Shaping a nanobody against proteasome assembly chaperone 1

The target is proteasome assembly chaperone 1 from the grass family, or a domain of it: MEDVVTDAPPPSRFSPDDLDNFAAPPPQPTPILVVSPANPSPAPRRLLILLISPTSLALLPHLPSPPPLHASLLLPELPLERSQPPIRVYLHAPSGTLLAAAHGPAPVPAHRARAVARSLVSALQPEEVLVLDAVRSGAYRGRLAADEPVEGKLETRAARGRGGVGAARGVAALAPPGSVVDGLGAAVLAECEMRGKAASMVVTWPEGARPAEFGVMRRVAAELGVDPAKAAAGRVAGRAELDALYT

The starting nanobody is: DVQLVESGGGLVQPGGSLRLSCAASGFTSSLKIMGWFRQAPGKEREFIGAIAVDSGRTFYAVSEKGRFTISRDNSKNTLYLQMNSLRPEDTAVYYCAANRLGVINEYGFDYWGQGTLVTVSS

Co-folded model of the target and the binder:
Amino acid sequence: MEDVVTDAPPPSRFSPDDLDNFAAPPPQPTPILVVSPANPSPAPRRLLILLISPTSLALLPHLPSPPPLHASLLLPELPLERSQPPIRVYLHAPSGTLLAAAHGPAPVPAHRARAVARSLVSALQPEEVLVLDAVRSGAYRGRLAADEPVEGKLETRAARGRGGVGAARGVAALAPPGSVVDGLGAAVLAECEMRGKAASMVVTWPEGARPAEFGVMRRVAAELGVDPAKAAAGRVAGRAELDALYT
Amino acid sequence: DVQLVESGGGLVQPGGSLRLSCAASGFTSSLKIMGWFRQAPGKEREFIGAIAVDSGRTFYAVSEKGRFTISRDNSKNTLYLQMNSLRPEDTAVYYCAANRLGVINEYGFDYWGQGTLVTVSS
């Protein structure tokens, strides 16, 4: 849940003098999605998987072949010279699935999550969205056993009508109700809900656990041709380590 | 709706310079990206570069070698392409394009101009 937008600006009844004296910084610029020209036909994509959790990202190095880069999402206010894009989107050609890896020198700032979510969903226009995120222990209100993996999902109404999105089928609803889920994943789920789009967000605990410990990760791995048992634990790595995997 | 009109094309000698303009009219407040493409005779359309309207940040095709500069005058809703050190292989129809989404994709632009011919010939 992102409170920054719940305080929508008051009525716009500024006097002309107020508008002339308005010195607030300009609104943050629209995120830019640069689509690779290697794909000349923009065929509709059925599924977008957004990989946020370290566990989900740990699957990518083990793909049978490197997936081609489909798009990069840039934040224009960040320096481009040495920055990696906050999000890189790869095409898994055998399935036609778009894999959006949320990594880079800095994560998507919380105040930018809504704009980034809108940009990804509107530009890529997937039929369905699966978000793979992690529970940070301070935010989760349910029981956490240090030695037992937990997975739970949140879904848009449209996803529940379909029985879930992809590998999220069979994942239990996240409990307890009202558990705080924030950041980019929550923003994407909210954007999909507003659009009536089927989206499932699966959150996992512990954050860096091995992919093979979660049913959702095993099912994603099967779709991608990855043996999840070969992927190491997705520890919370420094940004340089994550960037090196995809340079 | 949005209309894009290019101007400034013509005949120029090798090594010369030329500045193309693209005037945008109609419902322009929703545009997020403006860019330049070109199409040489018998070839596919080629992306040159683009500018993000609300940040002013420019993006150029990987093949671009820095001879071309994109700029925009927000007050006139006009996009520019400054072309320097022109060569015969730069002969093409140059197109202005614009997009309501923050997307730079040679196949994803919403609006296109009619094009302006640039001929580089001794």
């Amino acid at each position: 849940m992102e409170d920054v937008v719940t305080d929508a600006p008051p009525p716009s009844r500024f006097s002309p003098d107020d508008l002339d004296n308005f010195a607030a910084p300009p609104p943050q610029p629209t995120p830019i999605l640069v689509v690779s020209p290697a794909n000349p036909s923009p065929a509709p994509r059925r599924l977008l998987i957004l990989l946020i959790s370290p566990t989900s990202l740990a699957l990518l190095p083990h793909l049978p072949s490197p997936p081609p880069l489909h798009a990069s999402l840039l934040l224009p206010e960040l320096p481009l010279e040495r920055s990696q894009p906050p999000i890189r989107v790869y095409l898994h050609a055998p399935s036609g699935t778009l894999l959006a890896a949320a990594h880079g020198p800095a994560p998507v700032p919380a105040h930018r999550a809504r704009a980034v979510a809108r940009s990804l969903v509107s530009a890529l226009q997937p039929e369905e969205v699966l978000v793979l995120d992690a529970v940070r222990s301070g935010a989760y209100r349910g029981r956490l056993a240090a030695d037992e993996p937990v997975e739970g999902k949140l879904e848009t109404r449209a996803a529940r009508g379909r029985g879930g999105v992809g590998a999220a089928r069979g994942v239990a609803a996240l409990a307890p109700p009202g558990s705080v889920v924030d950041g980019l994943g929550a923003a994407v789920l909210a954007e999909c809900e507003m659009r009536g789009k089927a989206a499932s967000m699966v959150v996992t605990w512990p954050e860096g656990a091995r992919p093979a410990e979660f049913g959702v990760m095993r099912r994603v791995a099967a779709e991608l041709g990855v043996d999840p048992a070969k992927a190491a634990a997705g520890r919370v790595a420094g940004r340089a380590e994550l960037d090196a995997l995809y340079t | 709706d949005v209309q894009l009109v290019e101007s400034g094309g013509g005949l120029v000698q090798p090594g010369g310079s030329l500045r193309l303009s693209c005037a945008a009219s109609g419902f322009t407040s929703s545009l997020k990206i403006m860019g330049w493409f070109r199409q040489a005779p018998g070839k596919e359309r080629e992306f040159i570069g683009a500018i993000a309207v609300d940040s002013g940040r420019t993006f150029y095709a990987v093949s671009e070698k820095g001879r071309f500069t994109i700029s925009r005058d927000n007050s006139k809703n006009t996009l520019y392409l400054q072309m320097n050190s022109l060569r015969p292989e730069d002969t093409a129809v140059y197109y202005c394009a614009a997009n309501r989404l923050g997307v730079i994709n040679e196949y994803g632009f919403d609006y296109w101009g009619q094009g302006t011919l640039v001929t580089v010939s001794s």

The site centres on a target strand, Ile32 to Val35, its flanking loops, and a second stretch from Leu74 to Arg82. The binder's CDR3 pairs with the strand through backbone hydrogen bonds, while CDR2 covers target Pro29, Ile32, Leu74 and Pro76. Numbering is sequential along each chain, and residues belong to the binder unless labelled as target. All structures and mutation effects here come from computer prediction rather than measurement.

Q: Glu106 grazes target Pro37, Tyr107 rests on target Pro40, and Gly108 makes no lasting contact. How does E106L/Y107N/G108N compare with the starting baseline?

A: It ranks lower. The binder shifts, Leu106 finds no partner, and Asn107 hydrogen-bonds to the backbone of target Pro40, perhaps a poor trade for aromatic packing.

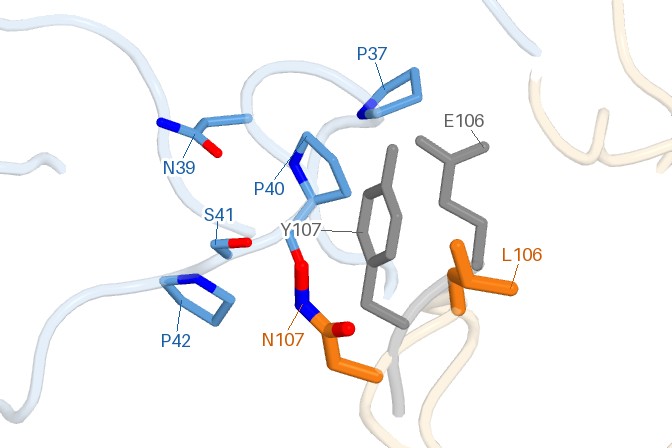
Y107N and E106L near target Pro37 and Pro40, with old side chains gray, new ones orange and target residues blue. The close-ups each come from a single predicted structure, whose polar contacts are dashed; some don't hold up in repeat predictions, and the text doesn't count them.

Q: Ile33 brushes target Ile32, Ala52 packs against it, Arg57 holds target Pro76 and Leu80, and Tyr107 meets target Pro40. What does I33R/A52V/R57L/Y107V do?

A: The mutant ranks far worse, with no reliable placement. Leucine cannot make arginine's side-chain hydrogen bond, but any of these mutations could be responsible.

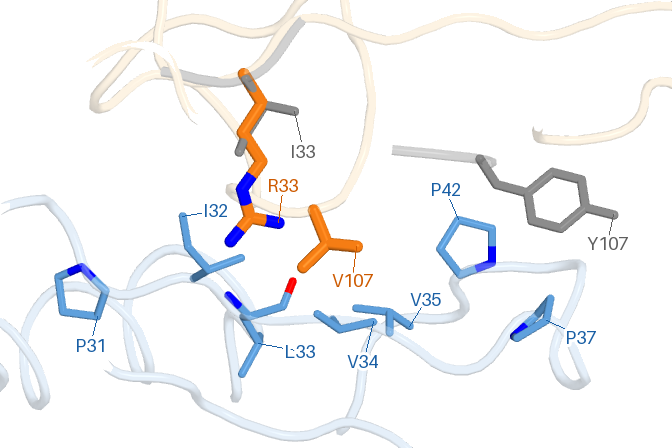
Y107V and I33R laid onto the baseline pose, near target Ile32 and Pro37.

Q: Asp54 hydrogen-bonds to target Thr30, Ser55 touches target Pro29 and Pro76, Gly102 pairs with target Leu33, and Glu106 grazes target Pro37. What about D54S/S55G/G102A/E106Y?

A: It ranks worse. Ala102 and Tyr106 gain packing, but the pose moves and positions 52, 54 and 55 largely let go, which probably outweighs the gains.

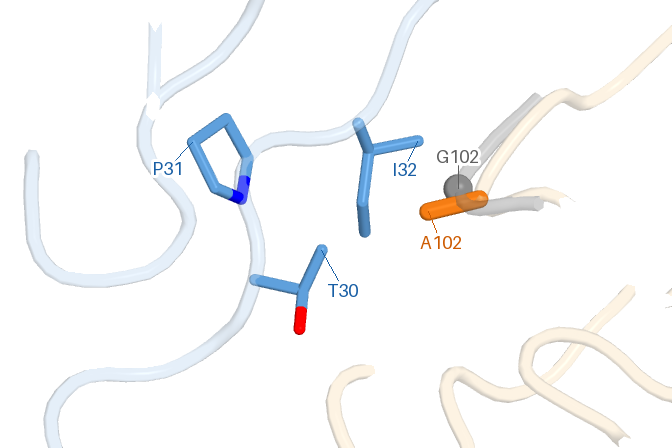
G102A beside target Thr30, Pro31 and Ile32.

Q: Gly102 offers only its backbone bond to target Leu33. How does G102A fare alone?

A: It ranks higher and becomes the baseline. Alanine keeps the bond and packs against target Thr30, its methyl group apparently filling a small gap. A helpful mutation can hide within a losing combination.

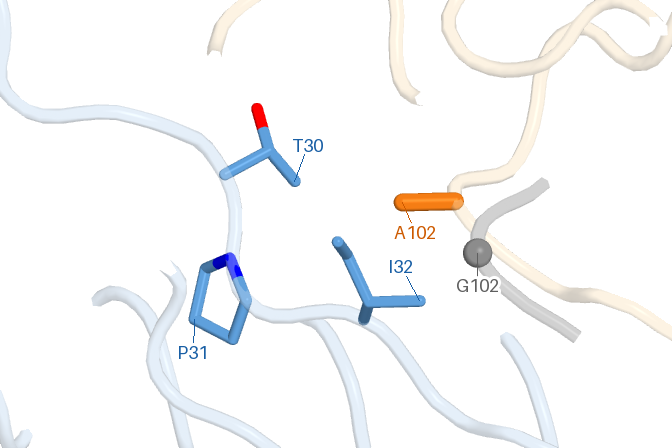
G102A alone, with target Thr30 to Ile32.

Q: Ile33 only skims target Ile32. What happens with I33Y?

A: The mutant ranks far lower and cannot be placed with confidence. Its sparse contacts do not explain this, though tyrosine may crowd neighbouring binder loops.

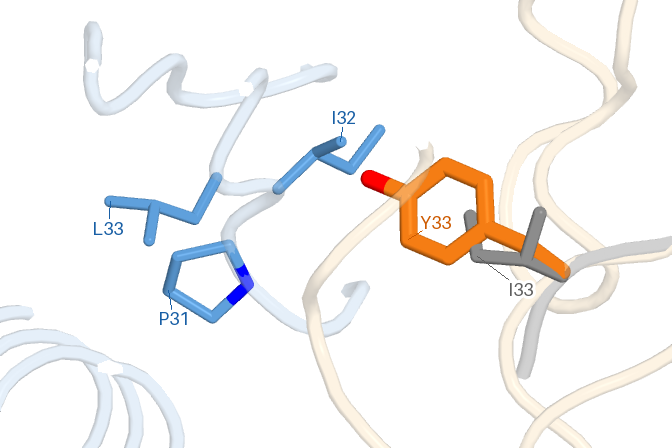
I33Y overlaid on the baseline pose, by target Pro31 to Leu33.

Q: Gly56 has no steady partner, while Leu101, Ala102 and Tyr107 lie against target Ser122, Thr30 and Pro40, respectively. Where does G56S/L101P/A102S/Y107R land?

A: It ranks better, and all four mutations carry forward. In a shifted pose, Ser102 keeps alanine's contacts and hydrogen-bonds to the backbone of target Pro31, while Arg107 bonds to that of target Pro37. Ser56 and Pro101 make no steady contact. The new bonds may help, but no mutation is isolated.

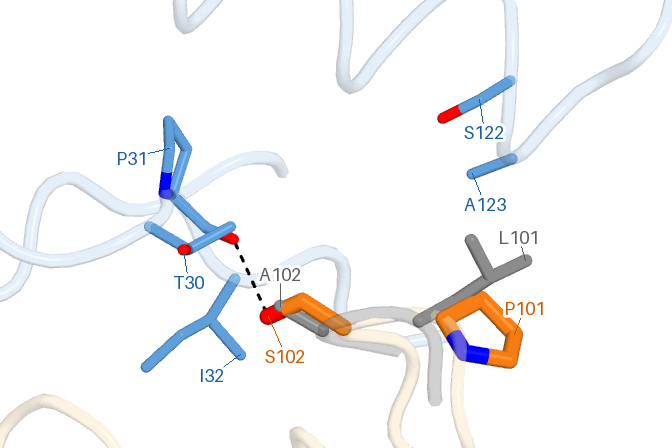
A102S and L101P with target Thr30, Pro31 and Ser122.

Q: Ser102 nestles against target Thr30 and bonds to target Pro31 and Leu33. What follows from S102K?

A: It ranks far worse, leaving no dependable pose. Lysine is probably too long for a spot where the two backbones meet.

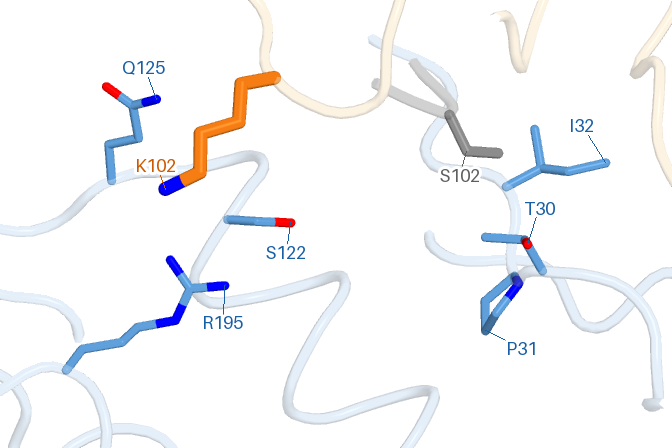
S102K laid onto the baseline pose, near target Thr30 to Ile32.

Q: Asp54 engages target Pro29 and Thr30, Asn105 touches target Val35, and Arg107 bonds to target Pro37. How does D54K/N105Q/R107G do?

A: It ranks far lower, and its placement is uncertain. Reversing the charge at 54 and removing the side chain at 107 could cost hydrogen bonds at both ends of the strand.

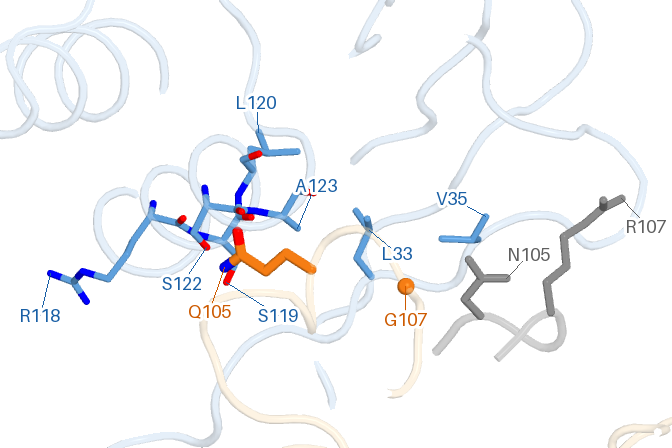
R107G and N105Q on the baseline pose, with target Leu33, Val35 and Ala123.

Q: Ser56 lacks a partner, Ser102 bonds to target Pro31, and Glu106 now rests on target Pro37. What does S56G/S102A/E106Q change?

A: It ranks about level, so the baseline stays. The pose shifts, Gln106 still meets target Pro37, and Ala102 lacks the bond to target Pro31, suggesting that bond is dispensable.

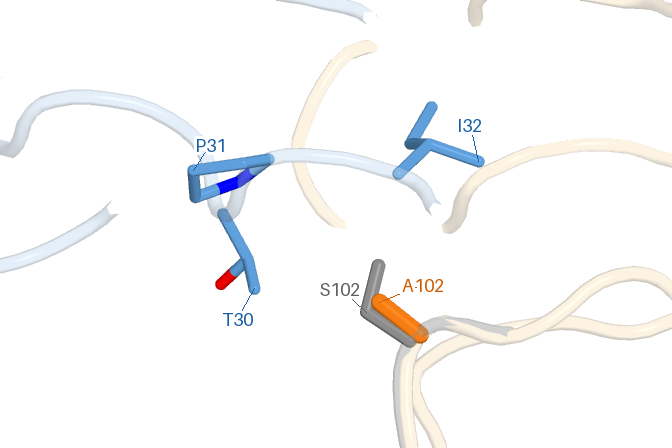
S102A near target Thr30 to Ile32, with the baseline laid onto the mutant's pose.

Q: Asp54 and Ser55 cover target Pro29, Thr30 and Pro76, Val103 meets target Leu33 and Ala123, and Glu106 meets target Pro37. What of D54L/S55V/V103F/E106Y?

A: This mutant ranks far worse, without a trustworthy pose. The more hydrophobic side chains may crowd the site, and leucine cannot replace aspartate's hydrogen bond.

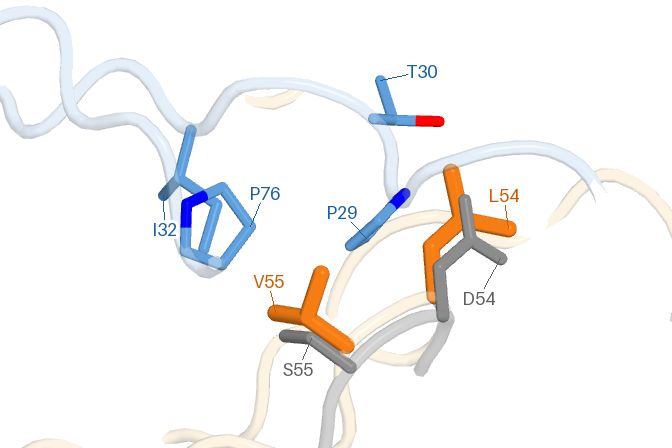
S55V and D54L on the baseline pose, by target Pro29, Thr30 and Pro76.

Q: Phe59 sits on target Ile32 and Leu74, while Gly108 and Phe109 have no steady target contact. How does F59W/G108N/F109M compare?

A: It ranks higher and becomes the baseline. Trp59 spans target Val34, Leu74, Leu80, Glu81 and Arg82. Tyr60 and Val62 reach target Arg82, and Ile104 gains target Val34, although packing by Asp54 on target Pro29 and by Glu106 on target Pro37 is lost. The larger ring is the likeliest cause, but Asn108 and Met109, still off the interface, could act indirectly.

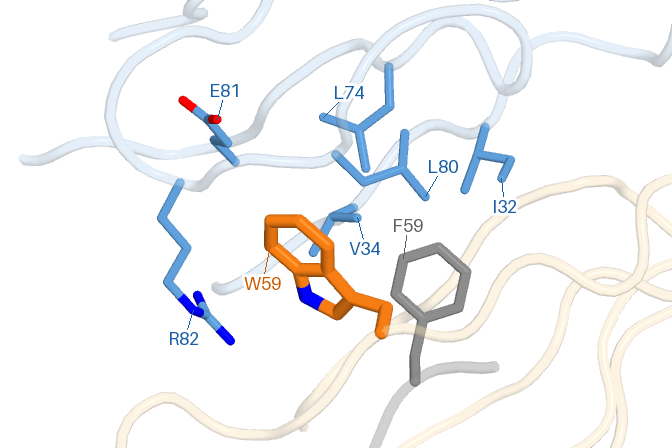
F59W among target Val34, Leu74 and Leu80 to Arg82.

Q: Ser56 is free, Trp59 fills its broad patch, and Arg107 bonds to target Pro37 and Ala38. Glu106 now engages target Val34 to Ser36 and forms a salt bridge with target Arg82. What does S56G/W59F/E106R/R107N do?

A: It ranks far lower. The binder shifts, Phe59 retreats to target Ile32 and Leu74, Arg106 turns to target Pro37, and Asn107 hardly reaches the target. The smaller ring and lost salt bridge plausibly loosen the hold around target Arg82.

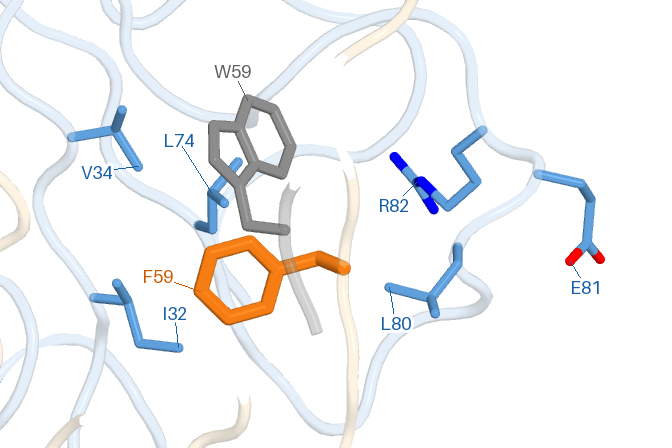
W59F among target Ile32, Leu74 and Arg82.

Q: Ile33 now has no steady contact, Ser102 lies against target Thr30, and Arg107 holds target Pro37 and Ala38. How about I33F/S102W/R107Y?

A: It ranks far worse, with no convincing pose. Bulk at 33 or 102 is a likely culprit, given the earlier single mutants.

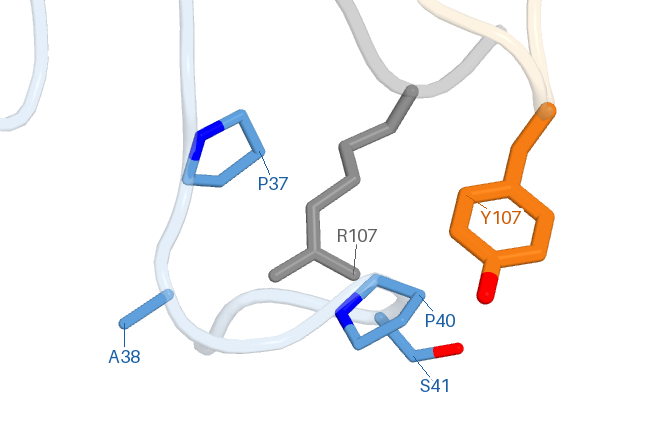
R107Y on the baseline pose, near target Pro37, Ala38 and Pro40.

Q: Ser55 touches target Pro76, Asn105 skims target Val35 and Pro37, and Glu106 and Arg107 bond along target Val35 to Ala38. Where does S55G/N105Q/E106Y/R107W rank?

A: Far lower, and no reliable arrangement emerges. Aromatic rings probably cannot reproduce the polar network of 106 and 107, though the other mutations may contribute.

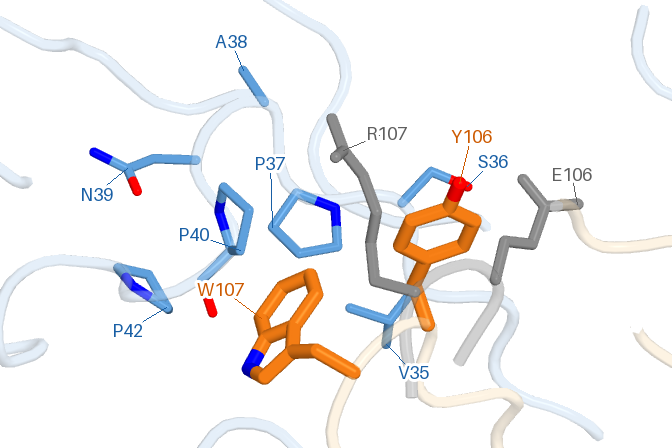
E106Y and R107W on the baseline pose, along target Val35 to Pro40.

Q: Ser102 still contacts target Thr30, Pro31 and Leu33. What does S102K do with Trp59 present?

A: Again it ranks far worse and has no dependable pose. The added contacts elsewhere apparently cannot offset lysine's poor fit.

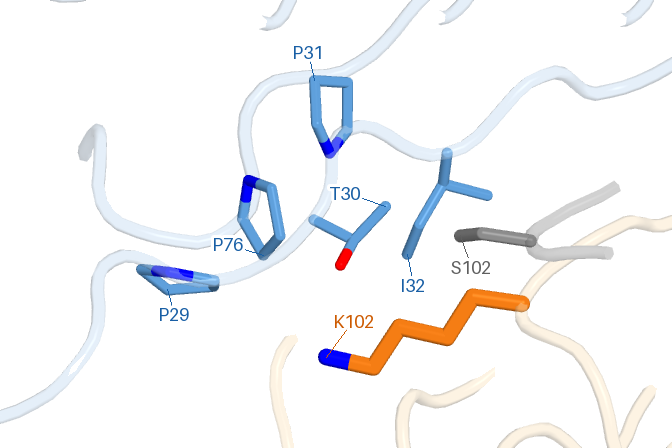
S102K with target Pro29 to Ile32 and Pro76.

Q: Trp59 covers the patch around target Leu74, Ser102 and Ile104 pair with the target strand, and Arg107 holds the loop beyond. What comes of W59Y/S102D/I104P/R107Q?

A: The mutant ranks far lower, its placement unresolved. Proline lacks the backbone NH used in strand pairing, making I104P one suspect among the four.

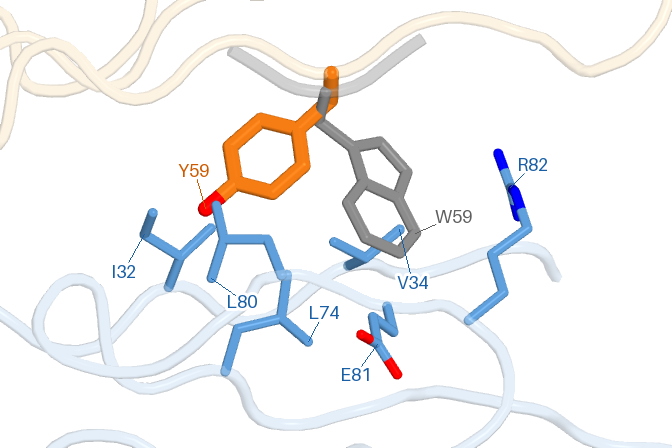
W59Y on the baseline pose, among target Val34, Leu74 and Arg82.

The best design carries G56S/F59W/L101P/G102S/Y107R/G108N/F109M, ranks far higher than the start and has a confidently predicted interface: DVQLVESGGGLVQPGGSLRLSCAASGFTSSLKIMGWFRQAPGKEREFIGAIAVDSSRTWYAVSEKGRFTISRDNSKNTLYLQMNSLRPEDTAVYYCAANRPSVINERNMDYWGQGTLVTVSS

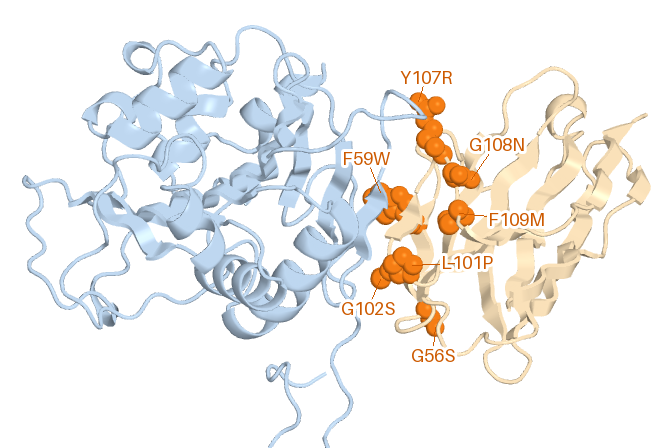
The final complex, with the target pale blue, the binder pale orange and side chains that differ from the start as orange spheres.

The predictions favor a binder that pairs its backbone with target Leu33 and Val35 through positions 102, 104 and 106. Position 102 suits a small side chain, alanine or serine, while hydrophobic Ile104 covers target Ile32 and Val34. Around this core, the favored design has a broad aromatic Trp59, an acidic Glu106 facing target Arg82, Asp54 bonding to target Thr30, and Arg57 and Arg107 reaching target loop backbones, although these positions were varied only in combinations. The predictions argue most directly against lysine at 102 and tyrosine at 33, and more tentatively against proline at 104, charge reversal at 54 or 106, and replacing the polar contacts with bulky hydrophobic groups.